The target was an FeS cluster biogenesis domain-containing protein from Pelotomaculum. Its binding site spanned several strands and the adjoining loops, where exposed aromatic side chains lay among acidic and basic ones. The binder was a nanobody of 117 residues.

Target sequence: MLKVEFTDDARDYILQKGDSITVDMMLYGGCGGQFKEPAVSAGKPPLPESYDLVDANGIKVYMFKGAVSKPDGIKISLAVDRMVFRRLYVTGLVYEQPGM

Starting nanobody: QVQLQESGGGLVQAGGSLRLSCAASGSISNLYSIGWYRQAPGKQRELVAVIGHLETDYADSVKGRFTISRDNAKNTVYLQMDSLRPEDTAVYYCNARVGFLSDEEYWGQGTQVTVSS

Predicted complex (target, then binder):
């Protein structure tokens, strides 16, 4: 069973916007090639059936299929991005970066 | 490397509209975010609007007047600026961030927007 923790500010932020989050594994590209990075968004995904739903303390977590976590589970946190934006992020997922 | 080229700046009367474009040299769907900053003479550069994977955000001063959008097929991000005011006069810069946890980012050279009263 996937364990999901929230920091207090992340939980407040999510509940202010609704009752759901979406966790995706994104593939970004930069100077040195491609890399994976999980992304957390407030709200439901456009195609909820493409996700595994985990109910975590009253928050619906739409998790990308095939997610693997550390034994202690995952933690959803809130950061201030560029002094203006608040952004959710996740730690505790296990994934491999693409090879060269 | 991502190269960014802004266009669409110019002189416009107050109350008018402009549409800025930011063309990227690569796929914008592989970027965490693309957005617009502006800098007026004697002021610090400030965020205007940003578009990411599932979310958009605006500075309070432009909310309701400016709209950011993207066309992934053309690798271009747009800033539609309506109801322009003289205080919107600035150089507008496109900015791209490669990832949330990455420090890799790119800036365009900027485009001047001048709003006359």
């Amino acid at each position: 069973m996937l364990k999901v923790e929230f920091t207090d500010d992340a939980r407040d932020y999510i509940l202010q916007k609704g009752d759901s989050i979406t966790v995706d594994m994104m593939l970004y590209g930069g100077c040195g090639g491609q890399f994976k990075e999980p992304a957390v968004s407030a709200g439901k995904p456009p195609l909820p059936e493409s996700y595994d739903l985990v109910d975590a303390n009253g928050i619906k977590v739409y998790m990308f299929k095939g997610a693997v976590s550390k034994p202690d589970g995952i933690k959803i946190s809130l950061a201030v991005d560029r002094m203006v934006f608040r952004r959710l992020y996740v730690t505790g997922l296990v994934y491999e970066q693409p090879g060269m | 490397q991502v190269q960014l080229q802004e266009s669409g700046g110019g002189l416009v009367q107050a109350g008018g509209s402009l549409r800025l474009s930011c063309a990227a040299s690569g796929s914008i769907s592989n970027l965490y975010s693309i957005g617009w900053y502006r800098q007026a003479p004697g002021k610090q550069r400030e965020l205007v609007a940003v578009i990411g994977h599932l979310e958009t955000d605006y500075a309070d001063s432009v909310k309701g007047r400016f709209t950011i959008s993207r066309d992934n097929a053309k690798n271009t991000v747009y800033l539609q600026m309506d109801s322009l005011r003289p205080e919107d006069t600035a150089v507008y810069y496109c900015n791209a961030r490669v990832g949330f946890l990455s420090d890799e980012e790119y800036w365009g050279q900027g485009t001047q927007v001048t709003v006359s009263s």

Residues are numbered sequentially along each chain, without an antibody numbering scheme. Nothing was measured in the laboratory: every structure and every effect on binding was computed.

In the starting model, CDR1 lay against the target's Tyr28 and Gly29, CDR2 reached its Asp24, Ser41, Phe85 and Arg87, and CDR3 met its Phe35, Glu37, Asp81 and Arg82. Each variant was made from the best design so far, called the parent, and compared with it.

Relative to the starting design, V50E was predicted to strengthen the interaction. In CDR2, Val50 had packed against the target's Phe85, whereas the glutamate formed a salt bridge with its Arg87. That pairing apparently outweighed an approach to the target's like-charged Asp81 and the loss of some packing elsewhere. The change was carried forward.

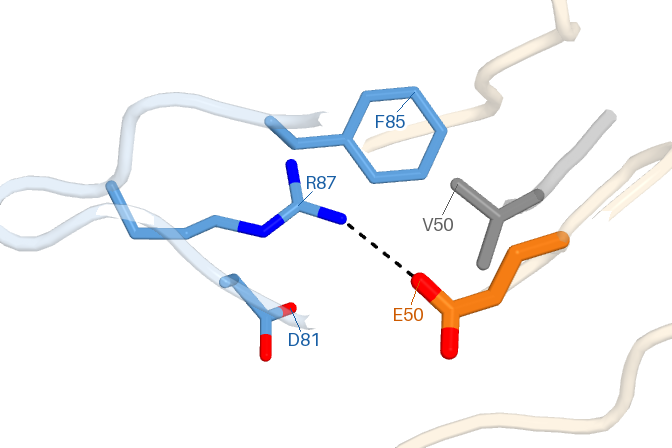
V50E beside the target's Asp81, Phe85 and Arg87, with the old side chain in gray, the new one in orange and target residues in blue. Each close-up shows one of several predicted models, with close polar atoms joined by dashes; the discussion ignores those that don't recur across predictions.

The predicted effect of G52F was that binding became stronger. Gly52 in CDR2 had made no steady contact, but the phenylalanine packed on the target's Arg87, plausibly because an aromatic ring suits arginine's flat, charged end. The binder's Tyr32 and Glu55 gave up polar contacts with that arginine, while its Asn30 gained a hydrogen bond to the backbone of the target's Leu27. This variant became the parent.

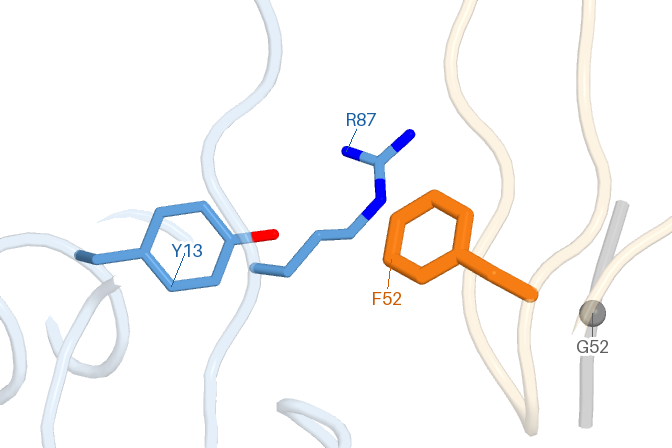
G52F with the target's Tyr13 and Arg87, the old binder laid onto the new pose.

V98T appeared to hurt modelled binding. Threonine at this CDR3 position still packed on the target's Phe35, but the binder's Asn30 lost its hydrogen bonds to the backbone of target residues Leu27 and Gly29. A hydroxyl may suit this aromatic surface less well than valine's methyl group.

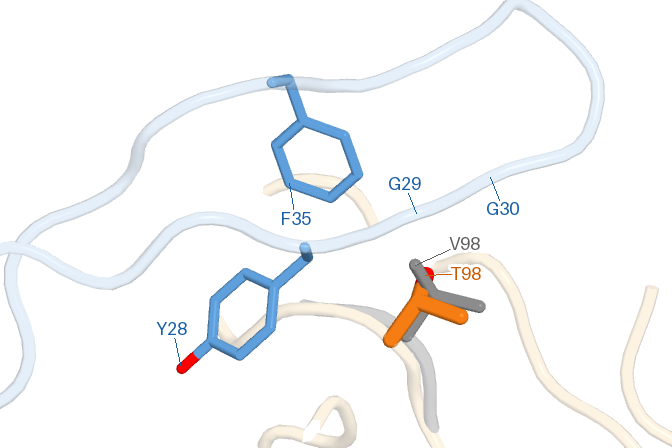
V98T near the target's Tyr28, Gly29, Gly30 and Phe35.

When N95W was introduced, predicted binding was essentially unchanged. Asn95, at the base of CDR3, had formed a hydrogen bond with the target's Arg82, and tryptophan packed against that residue instead, apparently an even exchange. The parent was retained.

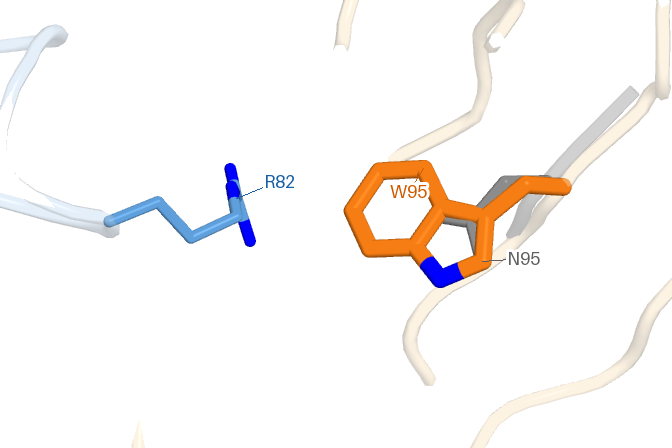
N95W beside the target's Arg82.

Together, Y32L and E105Q made the predicted interaction far weaker. Leucine in CDR1 still packed on the target's Tyr28, but glutamine in CDR3 lost the salt bridge that Glu105 had made with the target's Arg82. The binder's Asn30 also lost its bonds to the target's backbone. Either the missing ring or the missing charge could have been responsible.

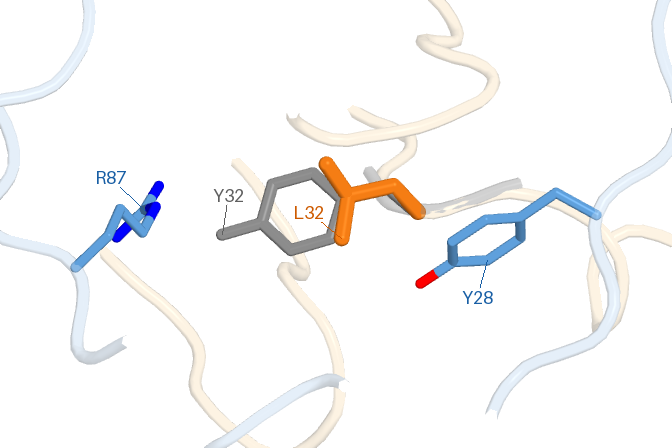
Y32L with the target's Tyr28 and Arg87.

The predicted effect of V98P with L101R was that binding became neither stronger nor weaker, and the pair was not kept. Proline preserved the nonpolar contact with the target's Phe35. Arginine, also in CDR3, kept the packing and backbone hydrogen bond that Leu101 had made with the target's Glu37, without adding a salt bridge.

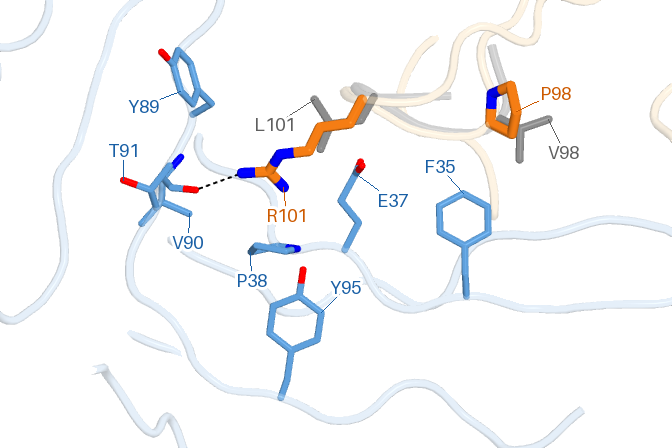
V98P and L101R near the target's Phe35, Glu37 and Tyr89.

F100M seemed neutral for modelled binding and was not adopted at this stage. Like phenylalanine, methionine packed on the target's Arg87 and Tyr89 and kept a backbone hydrogen bond to its Glu37. This CDR3 position evidently did not need an aromatic ring.

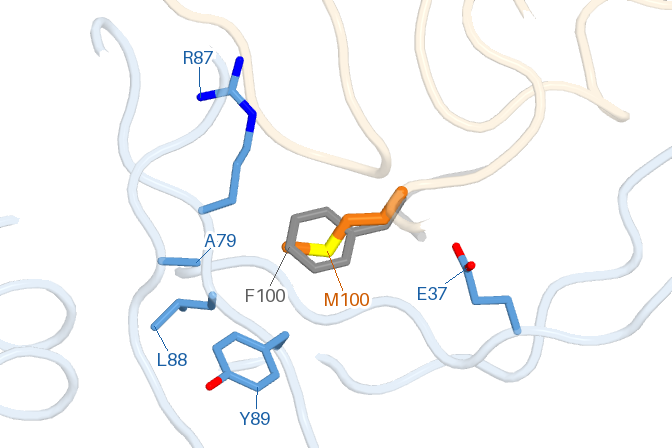
F100M among the target's Glu37, Arg87 and Tyr89.

When F100E was introduced, predicted binding was weakened. Glutamate made a hydrogen bond to the target's Tyr89, but it no longer packed on the target's Arg87 and brought a negative charge close to its Glu37. Given the tolerance of methionine, the position appeared to prefer an uncharged, hydrophobic side chain.

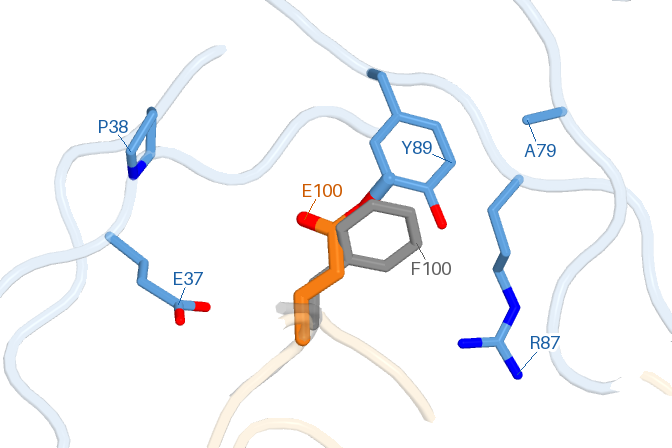
F100E among the target's Glu37, Arg87 and Tyr89.

Relative to the parent, L31M left the predicted interaction about the same and was set aside. Leu31 in CDR1 had only grazed the target's Tyr28, and methionine merely brushed that residue and Gly29. The binder's Asn30 lost its bond to the target's Leu27, which therefore seemed dispensable.

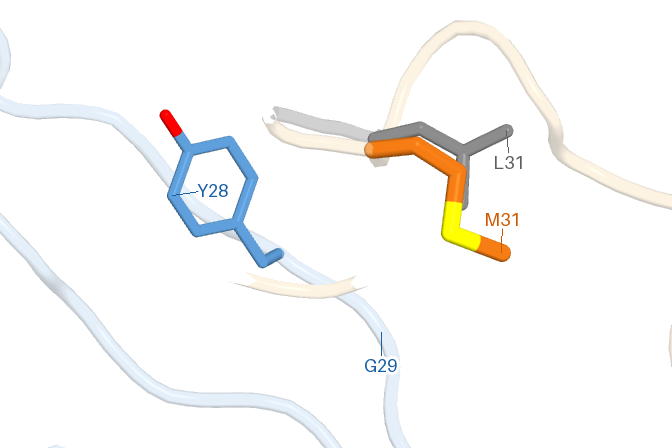
L31M beside the target's Tyr28 and Gly29.

The computed effect of F52D with H53G was that binding became far weaker, and no reliable pose emerged. Phe52 had rested on the target's Arg87, while His53 had lain across its Thr22, Ala39 and Val40 and formed hydrogen bonds with its Asp24 and Ser41. Losing both rings presumably removed much of CDR2's support, although their contributions could not be separated.

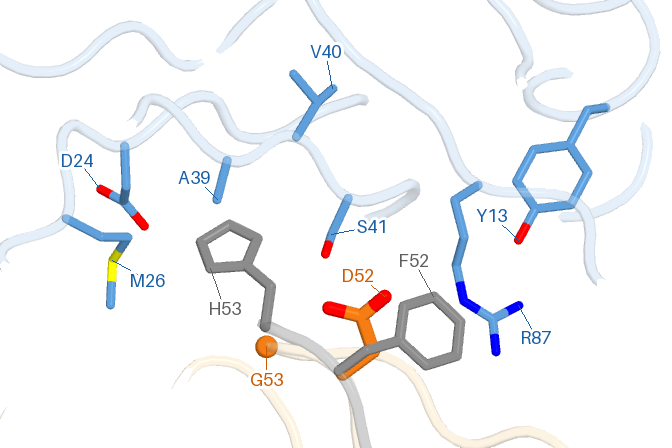
F52D and H53G, laid onto the parent's pose, near the target's Asp24, Ala39, Val40, Ser41 and Arg87.

N95D appeared to make little difference to computed binding and was not kept. Aspartate turned the hydrogen bond with the target's Arg82 into a salt bridge. Since asparagine, tryptophan and aspartate fared alike, the nature of this contact seemed to matter little.

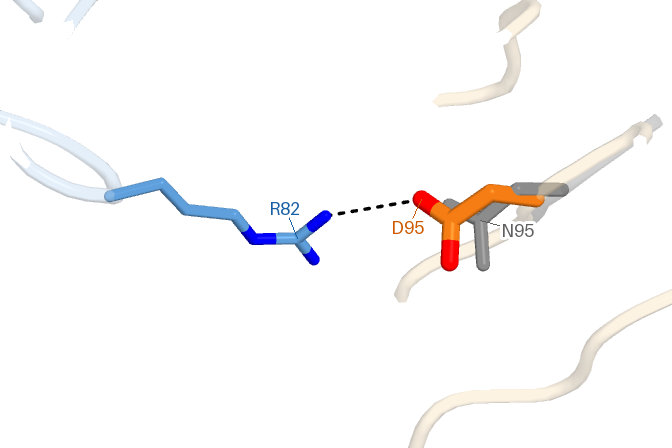
N95D beside the target's Arg82.

When L31Q and Y32F were introduced together into CDR1, predicted binding was weakened. Glutamine gained a hydrogen bond to the backbone of the target's Gly29, and phenylalanine kept the packing on its Tyr28. The binder's Leu101 stopped packing on the target's Glu37, but the contacts did not clearly explain the decline or assign it to either change.

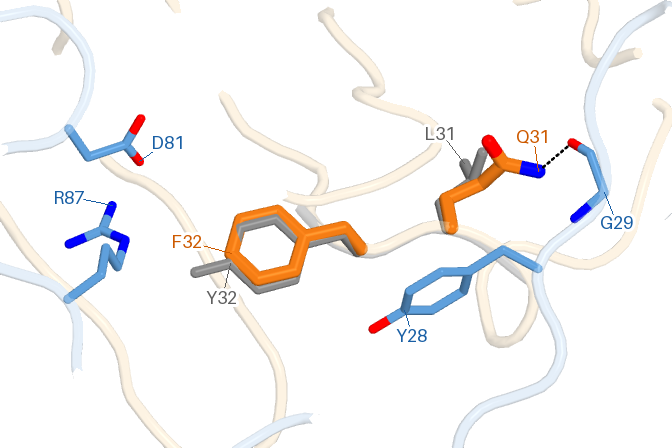
L31Q and Y32F near the target's Tyr28, Gly29, Asp81 and Arg87.

Relative to the parent, R97E with F100M made the predicted interaction stronger. Arg97 in CDR3 had paired with the target's Asp81 but lay close to its like-charged Arg82. Glutamate removed that proximity and formed a salt bridge with the target's Arg87, while the binder's Asp57 lost its own. Methionine kept the contacts of Phe100 and had been neutral alone, so the charge reversal probably supplied the gain. The binder's Tyr32 also came to pack on Arg87, and its framework Tyr37 bonded to the backbone of the target's Met83. Both changes were carried forward.

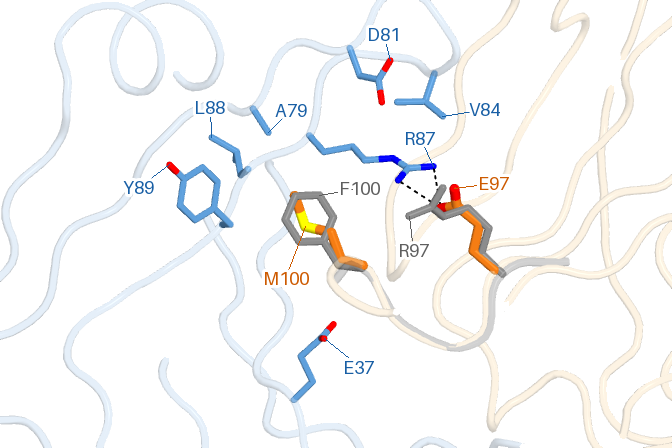
R97E and F100M near the target's Glu37, Asp81, Arg87 and Tyr89.

The expected effect of Y32T was that binding became much weaker. Tyrosine had packed on both Tyr28 and Arg87 of the target, whereas the shorter threonine reached only Tyr28. The backbone bond between the binder's Asn30 and the target's Gly29 also disappeared. A large ring was probably needed to span this part of the site.

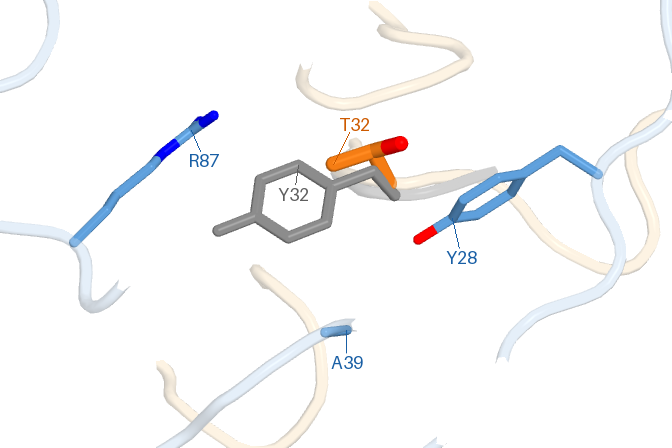
Y32T with the target's Tyr28, Ala39 and Arg87.

S33N seemed to hurt modelled binding severely. Ser33 in CDR1 had scarcely touched the target's Arg87, and asparagine made only glancing contacts with its Asp81, Arg82 and Arg87. However, the binder's Glu50 came close to the like-charged Asp81, and its Phe52 and Met100 stopped packing on the target's Phe85 and Arg87, respectively. The larger side chain may have unsettled its neighbours.

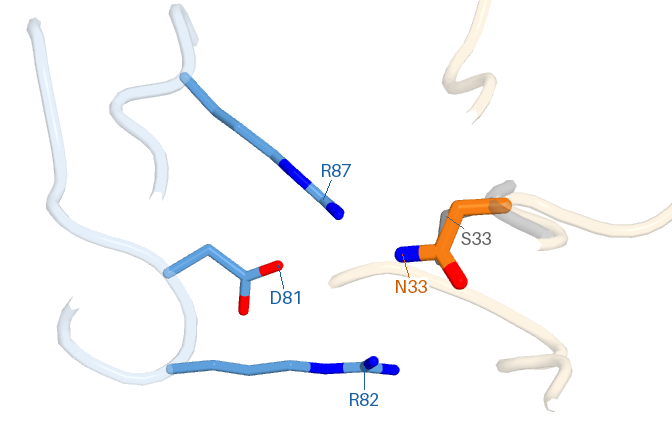
S33N near the target's Asp81, Arg82 and Arg87.

When S33A and G99R were introduced, predicted binding was weakened. Alanine, like serine, only grazed the target's Arg87. In CDR3, arginine packed on the target's Tyr28, Phe35 and Glu37, which glycine had only brushed, but the binder's Tyr37 and Phe52 lost contacts with the target's Met83 and Phe85, respectively. The added bulk may have shifted the binder, though neither change was tried alone.

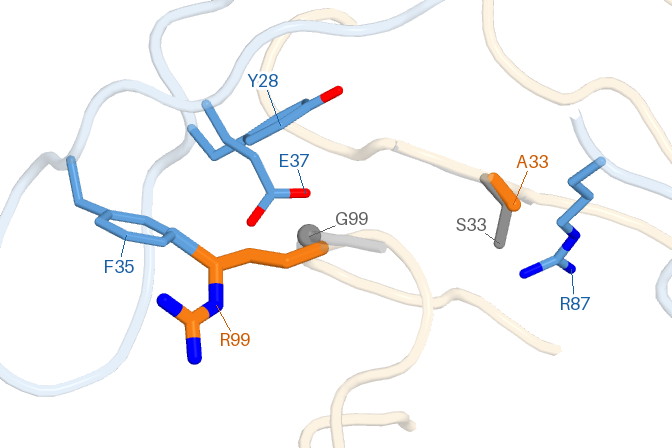
S33A and G99R near the target's Tyr28, Phe35, Glu37 and Arg87.

Relative to the parent, E55Y made the predicted interaction far weaker and left no dependable pose. Glu55 in CDR2 had formed a salt bridge with the target's Lys17 and hydrogen bonds with its Tyr13 and the backbone of its Ala42. A bulky, neutral tyrosine presumably could not reproduce a network built around a carboxylate.

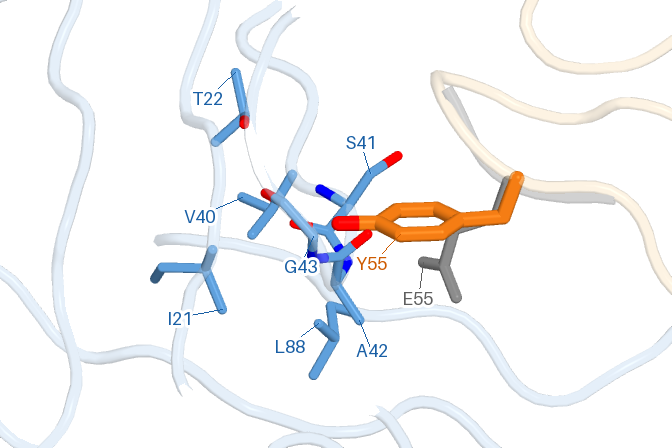
E55Y, laid onto the parent's pose, near the target's Val40, Ser41, Ala42 and Gly43.

The predicted effect of L54D was that binding became much weaker. Leu54 in CDR2 had packed on the target's Thr22, Ser41 and Pro46 and made a backbone hydrogen bond to that serine. Aspartate lost these contacts and lay near the target's Asp24, suggesting that repulsion had replaced favorable packing.

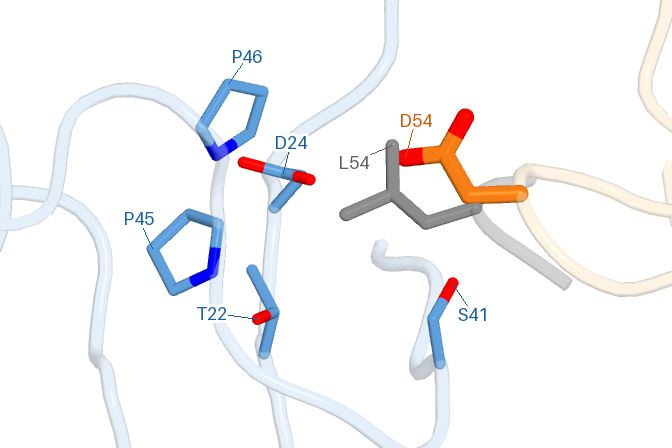
L54D near the target's Thr22, Asp24, Ser41 and Pro46.

L31N appeared to hurt modelled binding greatly. Asparagine made more contact than leucine had, packing on the target's Met26 and Tyr28 and forming hydrogen bonds with its Leu27 backbone and Tyr28. Yet the binder's Asn30 lost its bond to the target's Gly29, and its Tyr32 left the target's Arg87. The new contacts may have drawn CDR1 out of a better arrangement.

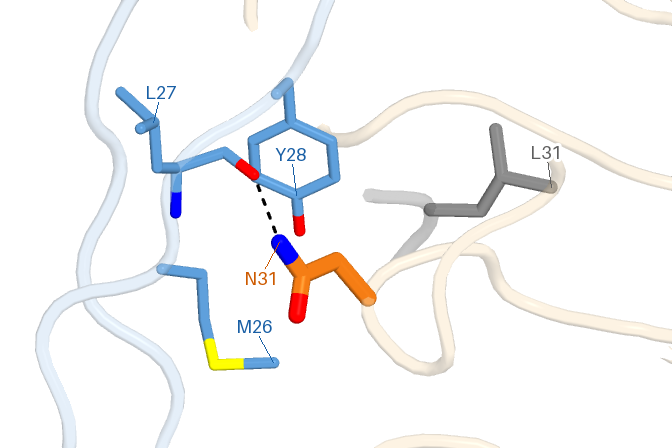
L31N beside the target's Met26, Leu27 and Tyr28.

The best design overall combined V50E, G52F, R97E and F100M. It was predicted to bind far better than the starting nanobody, with a confidently modelled interface.

Final nanobody: QVQLQESGGGLVQAGGSLRLSCAASGSISNLYSIGWYRQAPGKQRELVAEIFHLETDYADSVKGRFTISRDNAKNTVYLQMDSLRPEDTAVYYCNAEVGMLSDEEYWGQGTQVTVSS

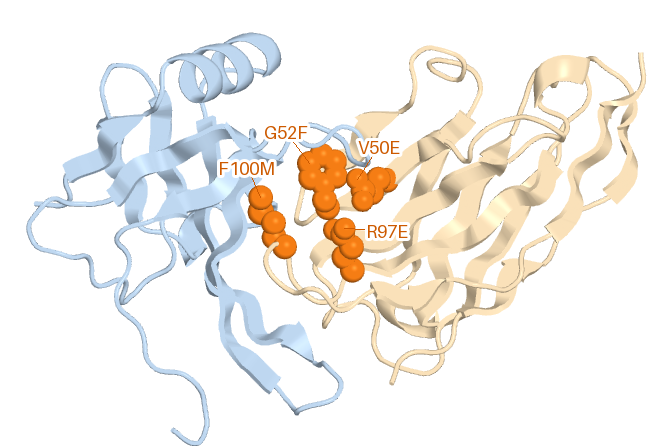
The final complex, with the target in pale blue, the binder in pale orange and the side chains that differ from the start as orange spheres.

The predictions favored a binder organized around the target's Arg87, with glutamates at binder positions 50 and 97 to pair with its charge and aromatic rings at 32 and 52 to pack against it. In CDR2, they favored retaining His53 by the target's Asp24 and Ser41, a hydrophobic Leu54 by its Thr22 and Pro46, and an acidic Glu55 by its Tyr13 and Lys17. In CDR3, nonpolar side chains suited position 98, against the target's Phe35, and position 100, against its Arg87 and Tyr89, while position 95 was permissive. In CDR1, the better models kept leucine or methionine at 31, a small serine at 33 and the backbone bond from Asn30 to the target's Gly29. The predictions disfavored acidic groups at binder positions 54 and 100, close to the target's Asp24 and Glu37, and new contacts gained at the expense of established ones.